Designing a small helical binder for a penicillinase repressor

A protein surface that mixes greasy, polar and charged groups poses a chemical problem: a binder must cover the greasy parts while replacing the water it strips from the rest. Here that surface belongs to a penicillinase repressor from Planctomycetia, possibly a single domain of it.

Target sequence: MPHRPESMMLTGPEAEIMNVLWNVGEATVAEVVERLPRELAYTTVMTTIRILEEKGFVANKGKRGRAFVYAAAVEKSAVTGSMTSEVANRLFGGSVKSLVLNMISDPKVNHEDLAEIKQLIEQLEARK

Starting minibinder, 64 residues: SEEEAEYNRSPLGNFLDFMLYKVKNRGGLSPADIADAERLLSMFDGPEPKDLAAELRAVVAAAQ

Co-folded model of the target and the binder:
Amino acid sequence: MPHRPESMMLTGPEAEIMNVLWNVGEATVAEVVERLPRELAYTTVMTTIRILEEKGFVANKGKRGRAFVYAAAVEKSAVTGSMTSEVANRLFGGSVKSLVLNMISDPKVNHEDLAEIKQLIEQLEARK
Amino acid sequence: SEEEAEYNRSPLGNFLDFMLYKVKNRGGLSPADIADAERLLSMFDGPEPKDLAAELRAVVAAAQ
Repeated sequence: MPHRPESMMLTGPEAEIMNVLWNVGEATVAEVVERLPRELAYTTVMTTIRILEEKGFVANKGKRGRAFVYAAAVEKSAVTGSMTSEVANRLFGGSVKSLVLNMISDPKVNHEDLAEIKQLIEQLEARK
Repeated sequence: SEEEAEYNRSPLGNFLDFMLYKVKNRGGLSPADIADAERLLSMFDGPEPKDLAAELRAVVAAAQ
């Protein structure tokens, strides 16, 4: 059935590039290369942006001088929501509850984090 | 085709501008920049924008 949501599981390089575009709004390939948190070859970034464009994650916004300028064509929240659901499905039996419990049980989640999470839960319960 | 050549102008032109910026402002090209240039030039699978390719080759040659 073709009505299933498209997979939004980004590869490591794809996610890193999308994060740059979400942060800066729009960029050329060279600008993305300069802003990545690690060194990727220009040709790798160029090829990956073309793949992201073909998949609909990136839009070509025209030229600045000789270079195409690219922007994210999807909201970050939509991608992170889809990737989170995919993790829940593949590793937690489709249980968002199990994924959340796993995440908040991490020792790196401190008391202040838990208090914030509790407050958000209360807000969400009130909106039912 | 003209459309393929135009599609290939953007990555080559963008890289060339990036290299010219580095020559002017960053003291020249690194070995990694030269390797990227060679990879980019080898990746054309259709009509290459020969004017830009020639210019990039000249910039790389002058930097070595």

Every structure and outcome here is computed, and none comes from an experiment. Mutations are always in the binder, and each mutant is built from and compared with the reference, the best design so far. The starting design has no reliably modelled placement on the target, so its contacts are unknown.

Is D36N, which removes a charge from the binder's second helix, predicted to be affinity-enhancing, affinity-reducing or affinity-neutral?

Prediction: Affinity-reducing. The placement stays uncertain, so no contact explains the result.

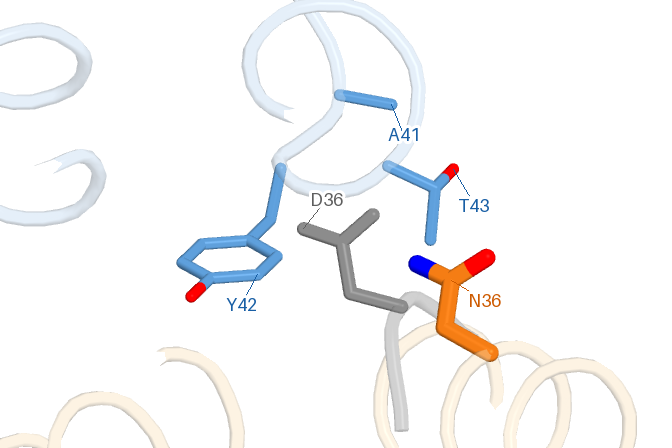
D36N is shown with target Ala41, Tyr42 and Thr43, with the old side chain gray, the new one orange and target residues blue. Throughout, dashed lines are the polar contacts of just the one model drawn; the text counts only contacts that most of the models share.

Would Y7Q, trading a ring for an amide in the first helix, give a stronger or weaker predicted binder?

Prediction: Weaker. Again there is no dependable structure to interpret.

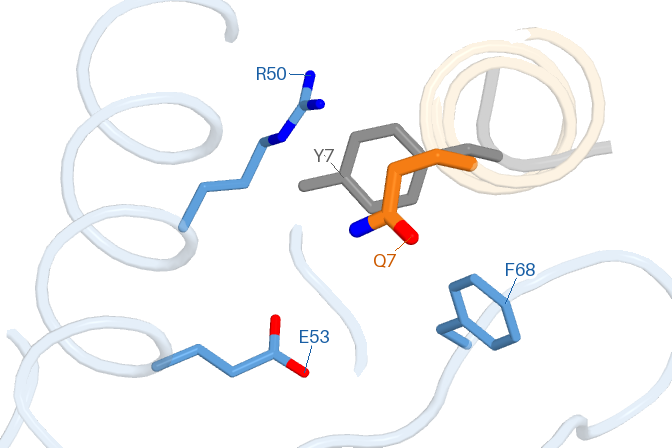
Y7Q is shown with target Arg50, Glu53 and Phe68.

Is modelled binding impaired by L16Y, which adds an aromatic ring to the first helix?

Prediction: Yes, impaired, and the binder's position remains unresolved.

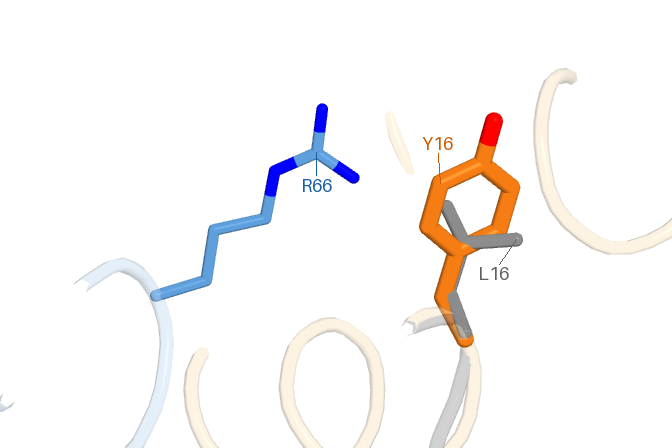
L16Y is shown with target Arg66.

How would you categorise F18I, which replaces a first-helix ring with a branched side chain?

Prediction: Affinity-reducing, with no trustworthy contacts to say why.

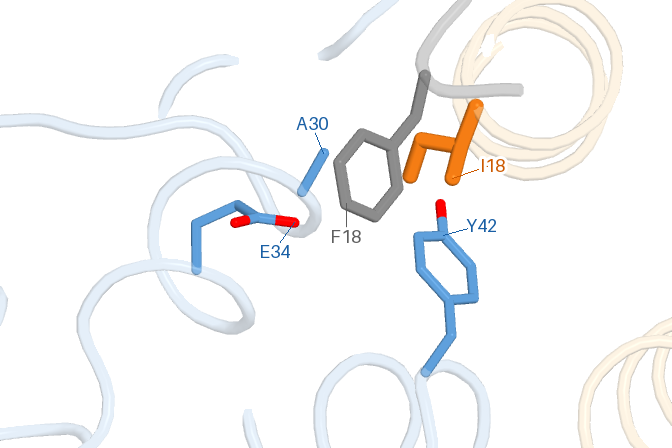
F18I is shown with target Ala30, Glu34 and Tyr42.

If N14I made a polar first-helix position greasy, would you expect a stronger or weaker binder?

Prediction: Weaker. No clear placement emerges, and the starting design is still the reference.

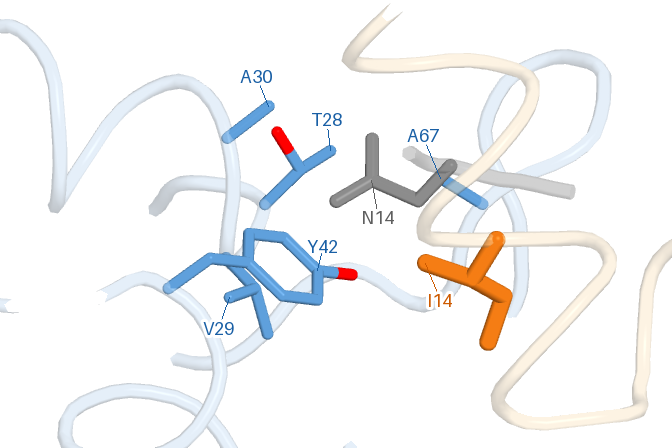
N14I is shown with target Thr28, Val29, Ala30, Tyr42 and Ala67.

Is predicted binding impaired by N14D, which turns the same amide into a carboxylate?

Prediction: Not at all; it is enhanced, and this mutant becomes the reference. The binder now takes a definite position. Its Asp14 hydrogen-bonds to the target's Ala30 backbone and Tyr42, resting against both residues and Ala67. A carboxylate probably accepts these bonds better than an amide, while isoleucine's side chain cannot accept them at all.

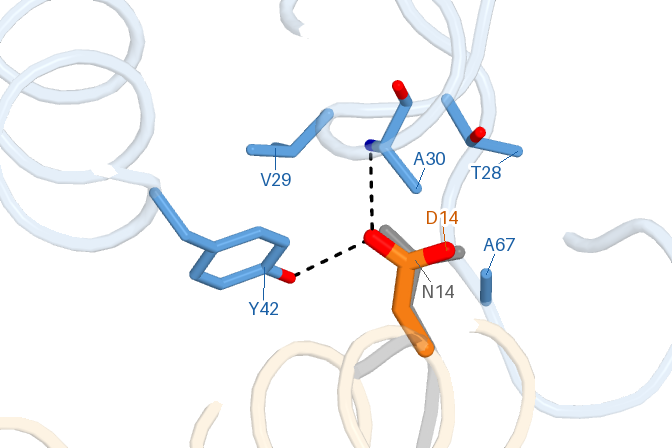
N14D is shown with target Thr28, Val29, Ala30, Tyr42 and Ala67.

Binder Phe18 lies against target Ala30, Val33 and Glu34, while binder Ala32, in the second helix, has no lasting contact. How would you categorise F18L+A32F?

Prediction: Affinity-enhancing, and both mutations are kept. Leu18 still meets target Ala30 and Glu34, and Phe32 covers target Glu39, Leu40 and Ala41. Binder Leu16 and Glu55 lose target Arg66, and binder Arg39 loses its hydrogen bond to target Thr43. The new aromatic packing may outweigh these losses, but neither mutation is tested alone.

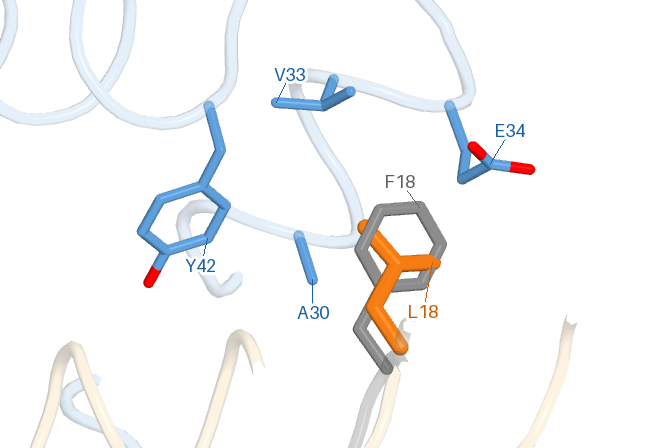
F18L is shown with target Ala30, Val33, Glu34 and Tyr42.

Binder Asp36 sits against target Ala41 and Tyr42, hydrogen-bonding to the backbone of Tyr42 and Thr43 and to the Thr43 side chain. Would D36H give a stronger or weaker predicted binder?

Prediction: Much weaker, and the binder's placement becomes unreliable. A small carboxylate probably suits this cluster of hydrogen-bond donors in a way that a bulkier, mostly neutral ring cannot.

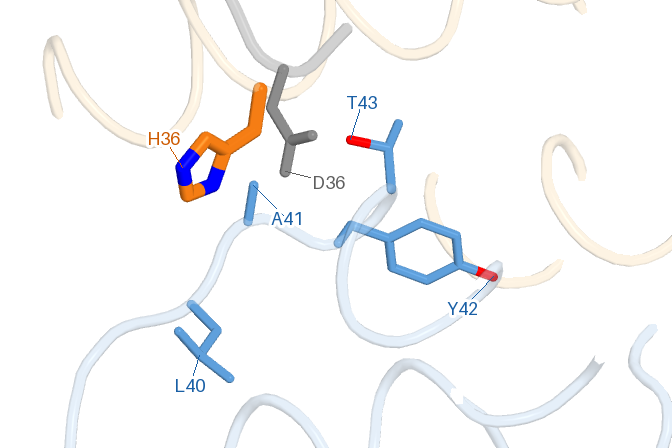
D36H is shown with target Leu40, Ala41, Tyr42 and Thr43.

The binder's Leu40, in the second helix, touches target Tyr42, Thr43 and Met46. Is modelled binding impaired by L40Y?

Prediction: No, it is preserved, and the reference stands. Tyr40 touches the same residues, so its ring seems to add little. Binder Ser10 gains a hydrogen bond to the target's Arg66 backbone, while binder Asp36 loses the target's Thr43 backbone and binder Phe44 leaves target Met46.

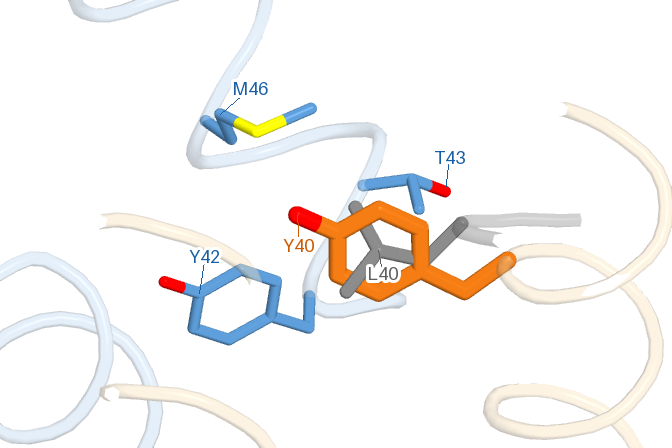
L40Y is shown with target Tyr42, Thr43 and Met46.

Binder Asp17, in the first helix, forms a salt bridge with target Arg66. Which category fits D17W?

Prediction: Affinity-reducing. Trp17 leans on target Ala30 instead. Other contacts shift too, but the likely reason is that this packing does not repay the lost charge pair.

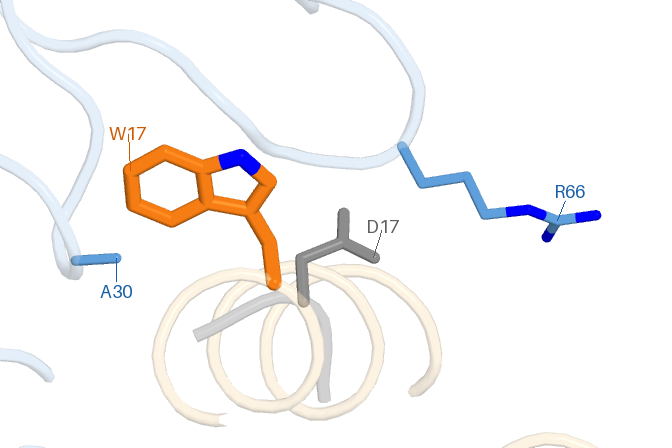
D17W is shown with target Ala30 and Arg66.

Binder Gly13, in the first helix, only grazes target Arg66, while binder Asp36 hydrogen-bonds to target Tyr42 and Thr43. Would you expect G13E+D36L to bind more strongly or more weakly?

Prediction: Far more weakly, with no settled position on the target. Leucine cannot make aspartate's side-chain hydrogen bonds, which fits the earlier results at position 36, though Glu13 may share the blame.

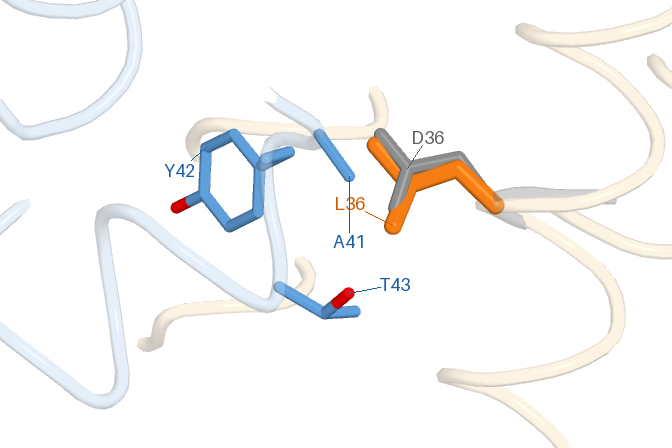
D36L, laid onto the earlier design's pose, is shown with target Ala41, Tyr42 and Thr43.

Binder Asp14 bonds to the target's Ala30 backbone and Tyr42. Is predicted binding impaired by lengthening it with D14E?

Prediction: No, it is preserved, and the reference keeps Asp14. Glu14 retains those bonds and also reaches target Thr28 and Val29, while among other shifts binder Leu18 and Arg26 lose target Glu34. The carboxylate appears to matter more here than the length of its tether.

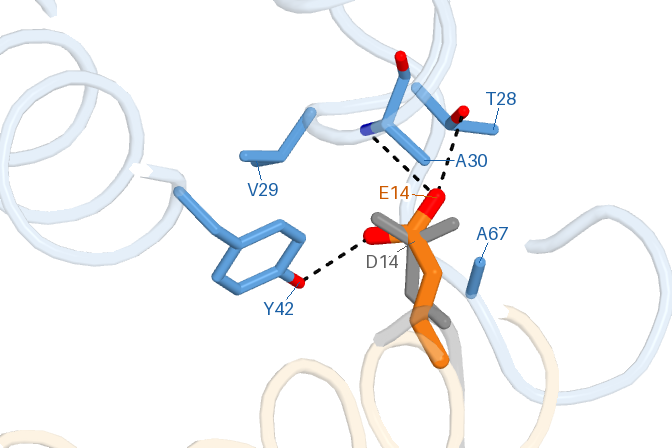
D14E is shown with target Thr28, Val29, Ala30, Tyr42 and Ala67.

Binder Pro11, in the first helix, touches target Met46 and hydrogen-bonds through its own backbone to target Tyr42. How would you categorise P11H?

Prediction: Strongly affinity-enhancing, giving a new reference. His11 keeps those contacts, nestles against target Val29 and Tyr42, and hydrogen-bonds to target Tyr70. Binder Glu6 now meets target Phe68, and binder Tyr7 trades its hydrogen bonds to target Arg50 for contact with target Met46. The imidazole plausibly fills a largely greasy hollow while satisfying a hydroxyl, and removing proline may also steady the helix.

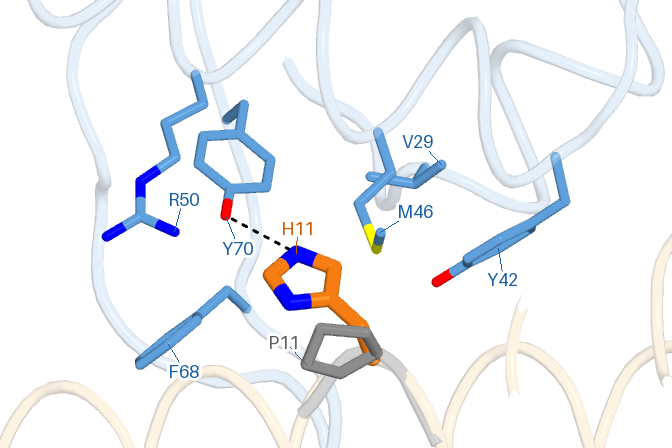
P11H is shown with target Val29, Tyr42, Met46, Arg50, Phe68 and Tyr70.

Binder Tyr7 now rests on target Met46 and Arg50. Would Y7W give a stronger or weaker predicted binder?

Prediction: Neither; it is comparable, and Tyr7 stays. Trp7 adds target Phe68 to those contacts, while binder Arg39 loses its packing against target Thr43. Either ring seems to cover this patch adequately.

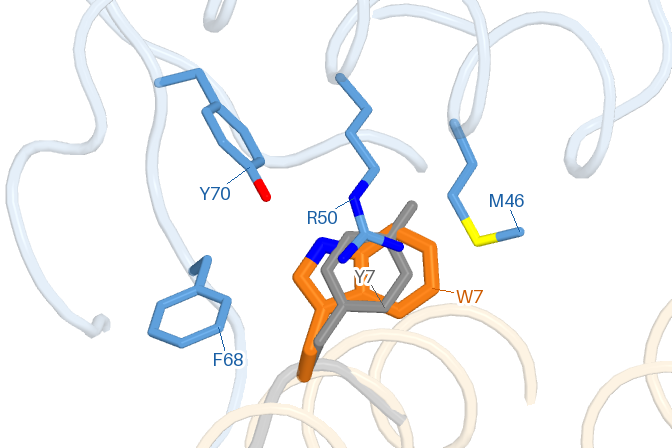
Y7W is shown with target Met46, Arg50, Phe68 and Tyr70.

Binder Asp14 now hydrogen-bonds to target Thr28, Ala30 and Tyr42, and binder Asp36 to target Tyr42 and Thr43. Is modelled binding impaired by D14E+D36E?

Prediction: Yes, impaired. Glu14 keeps its partners, but Glu36 loses target Tyr42, and binder Leu18, Lys22 and Arg26 all lose target Glu34. Since D14E alone is neutral, the extra length at position 36 is the likelier cause, although that comparison uses an earlier reference.

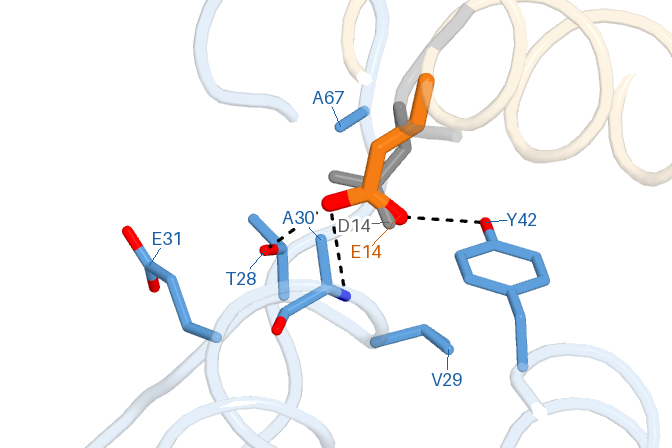
D14E is shown with target Thr28, Val29, Ala30, Glu31, Tyr42 and Ala67.

Binder Glu4, early in the first helix, forms a salt bridge with target Arg50. Which category fits E4D?

Prediction: Affinity-neutral, so Glu4 stays. The shorter Asp4 hardly reaches target Arg50, and the bridge from binder Lys22 to target Glu34 also goes. These pairs may be worth little because water competes for their charges.

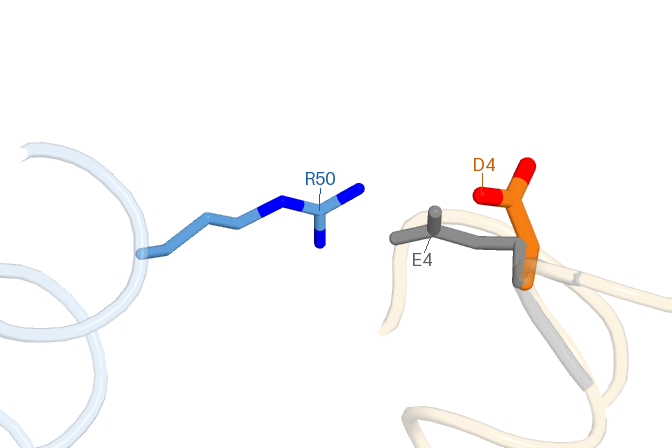
E4D is shown with target Arg50.

The best design overall carries P11H+N14D+F18L+A32F and is predicted to bind far better than the start, through a confidently modelled interface.

Final sequence: SEEEAEYNRSHLGDFLDLMLYKVKNRGGLSPFDIADAERLLSMFDGPEPKDLAAELRAVVAAAQ

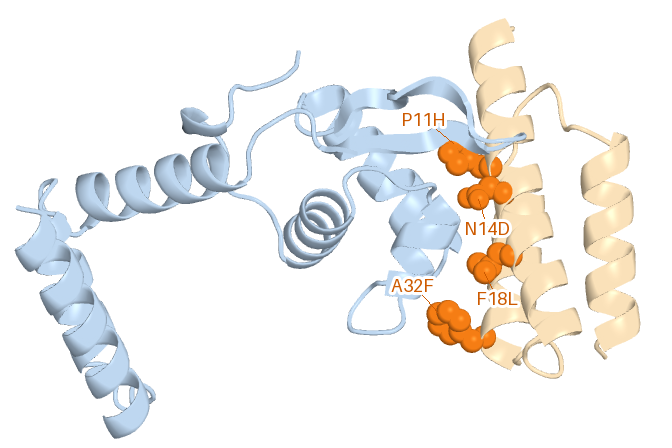
The whole final complex is shown with the target pale blue, the binder pale orange and side chains that differ from the start as orange spheres.

What does this target want from a binder? The predictions favor two helices gathered around target Tyr42, each offering a carboxylate to the target's backbone. Binder position 14 accepts aspartate or glutamate, whereas position 36 does best with aspartate. Histidine is favored at position 11, where it combines packing with a hydrogen bond to target Tyr70, and Asp17 is worth keeping opposite target Arg66.

Around these anchors, the predictions favor hydrophobic cover from the binder: Leu18 together with Phe32, tyrosine or tryptophan at position 7, and leucine or tyrosine at position 40. Extra bulk at 7 or 40 brings no predicted gain, and the salt bridge from Glu4 appears dispensable. The changes to avoid, on this computed evidence, are removing the carboxylate at 14 or 36, trading the one at 17 for a large aromatic ring, and probably lengthening the one at 36.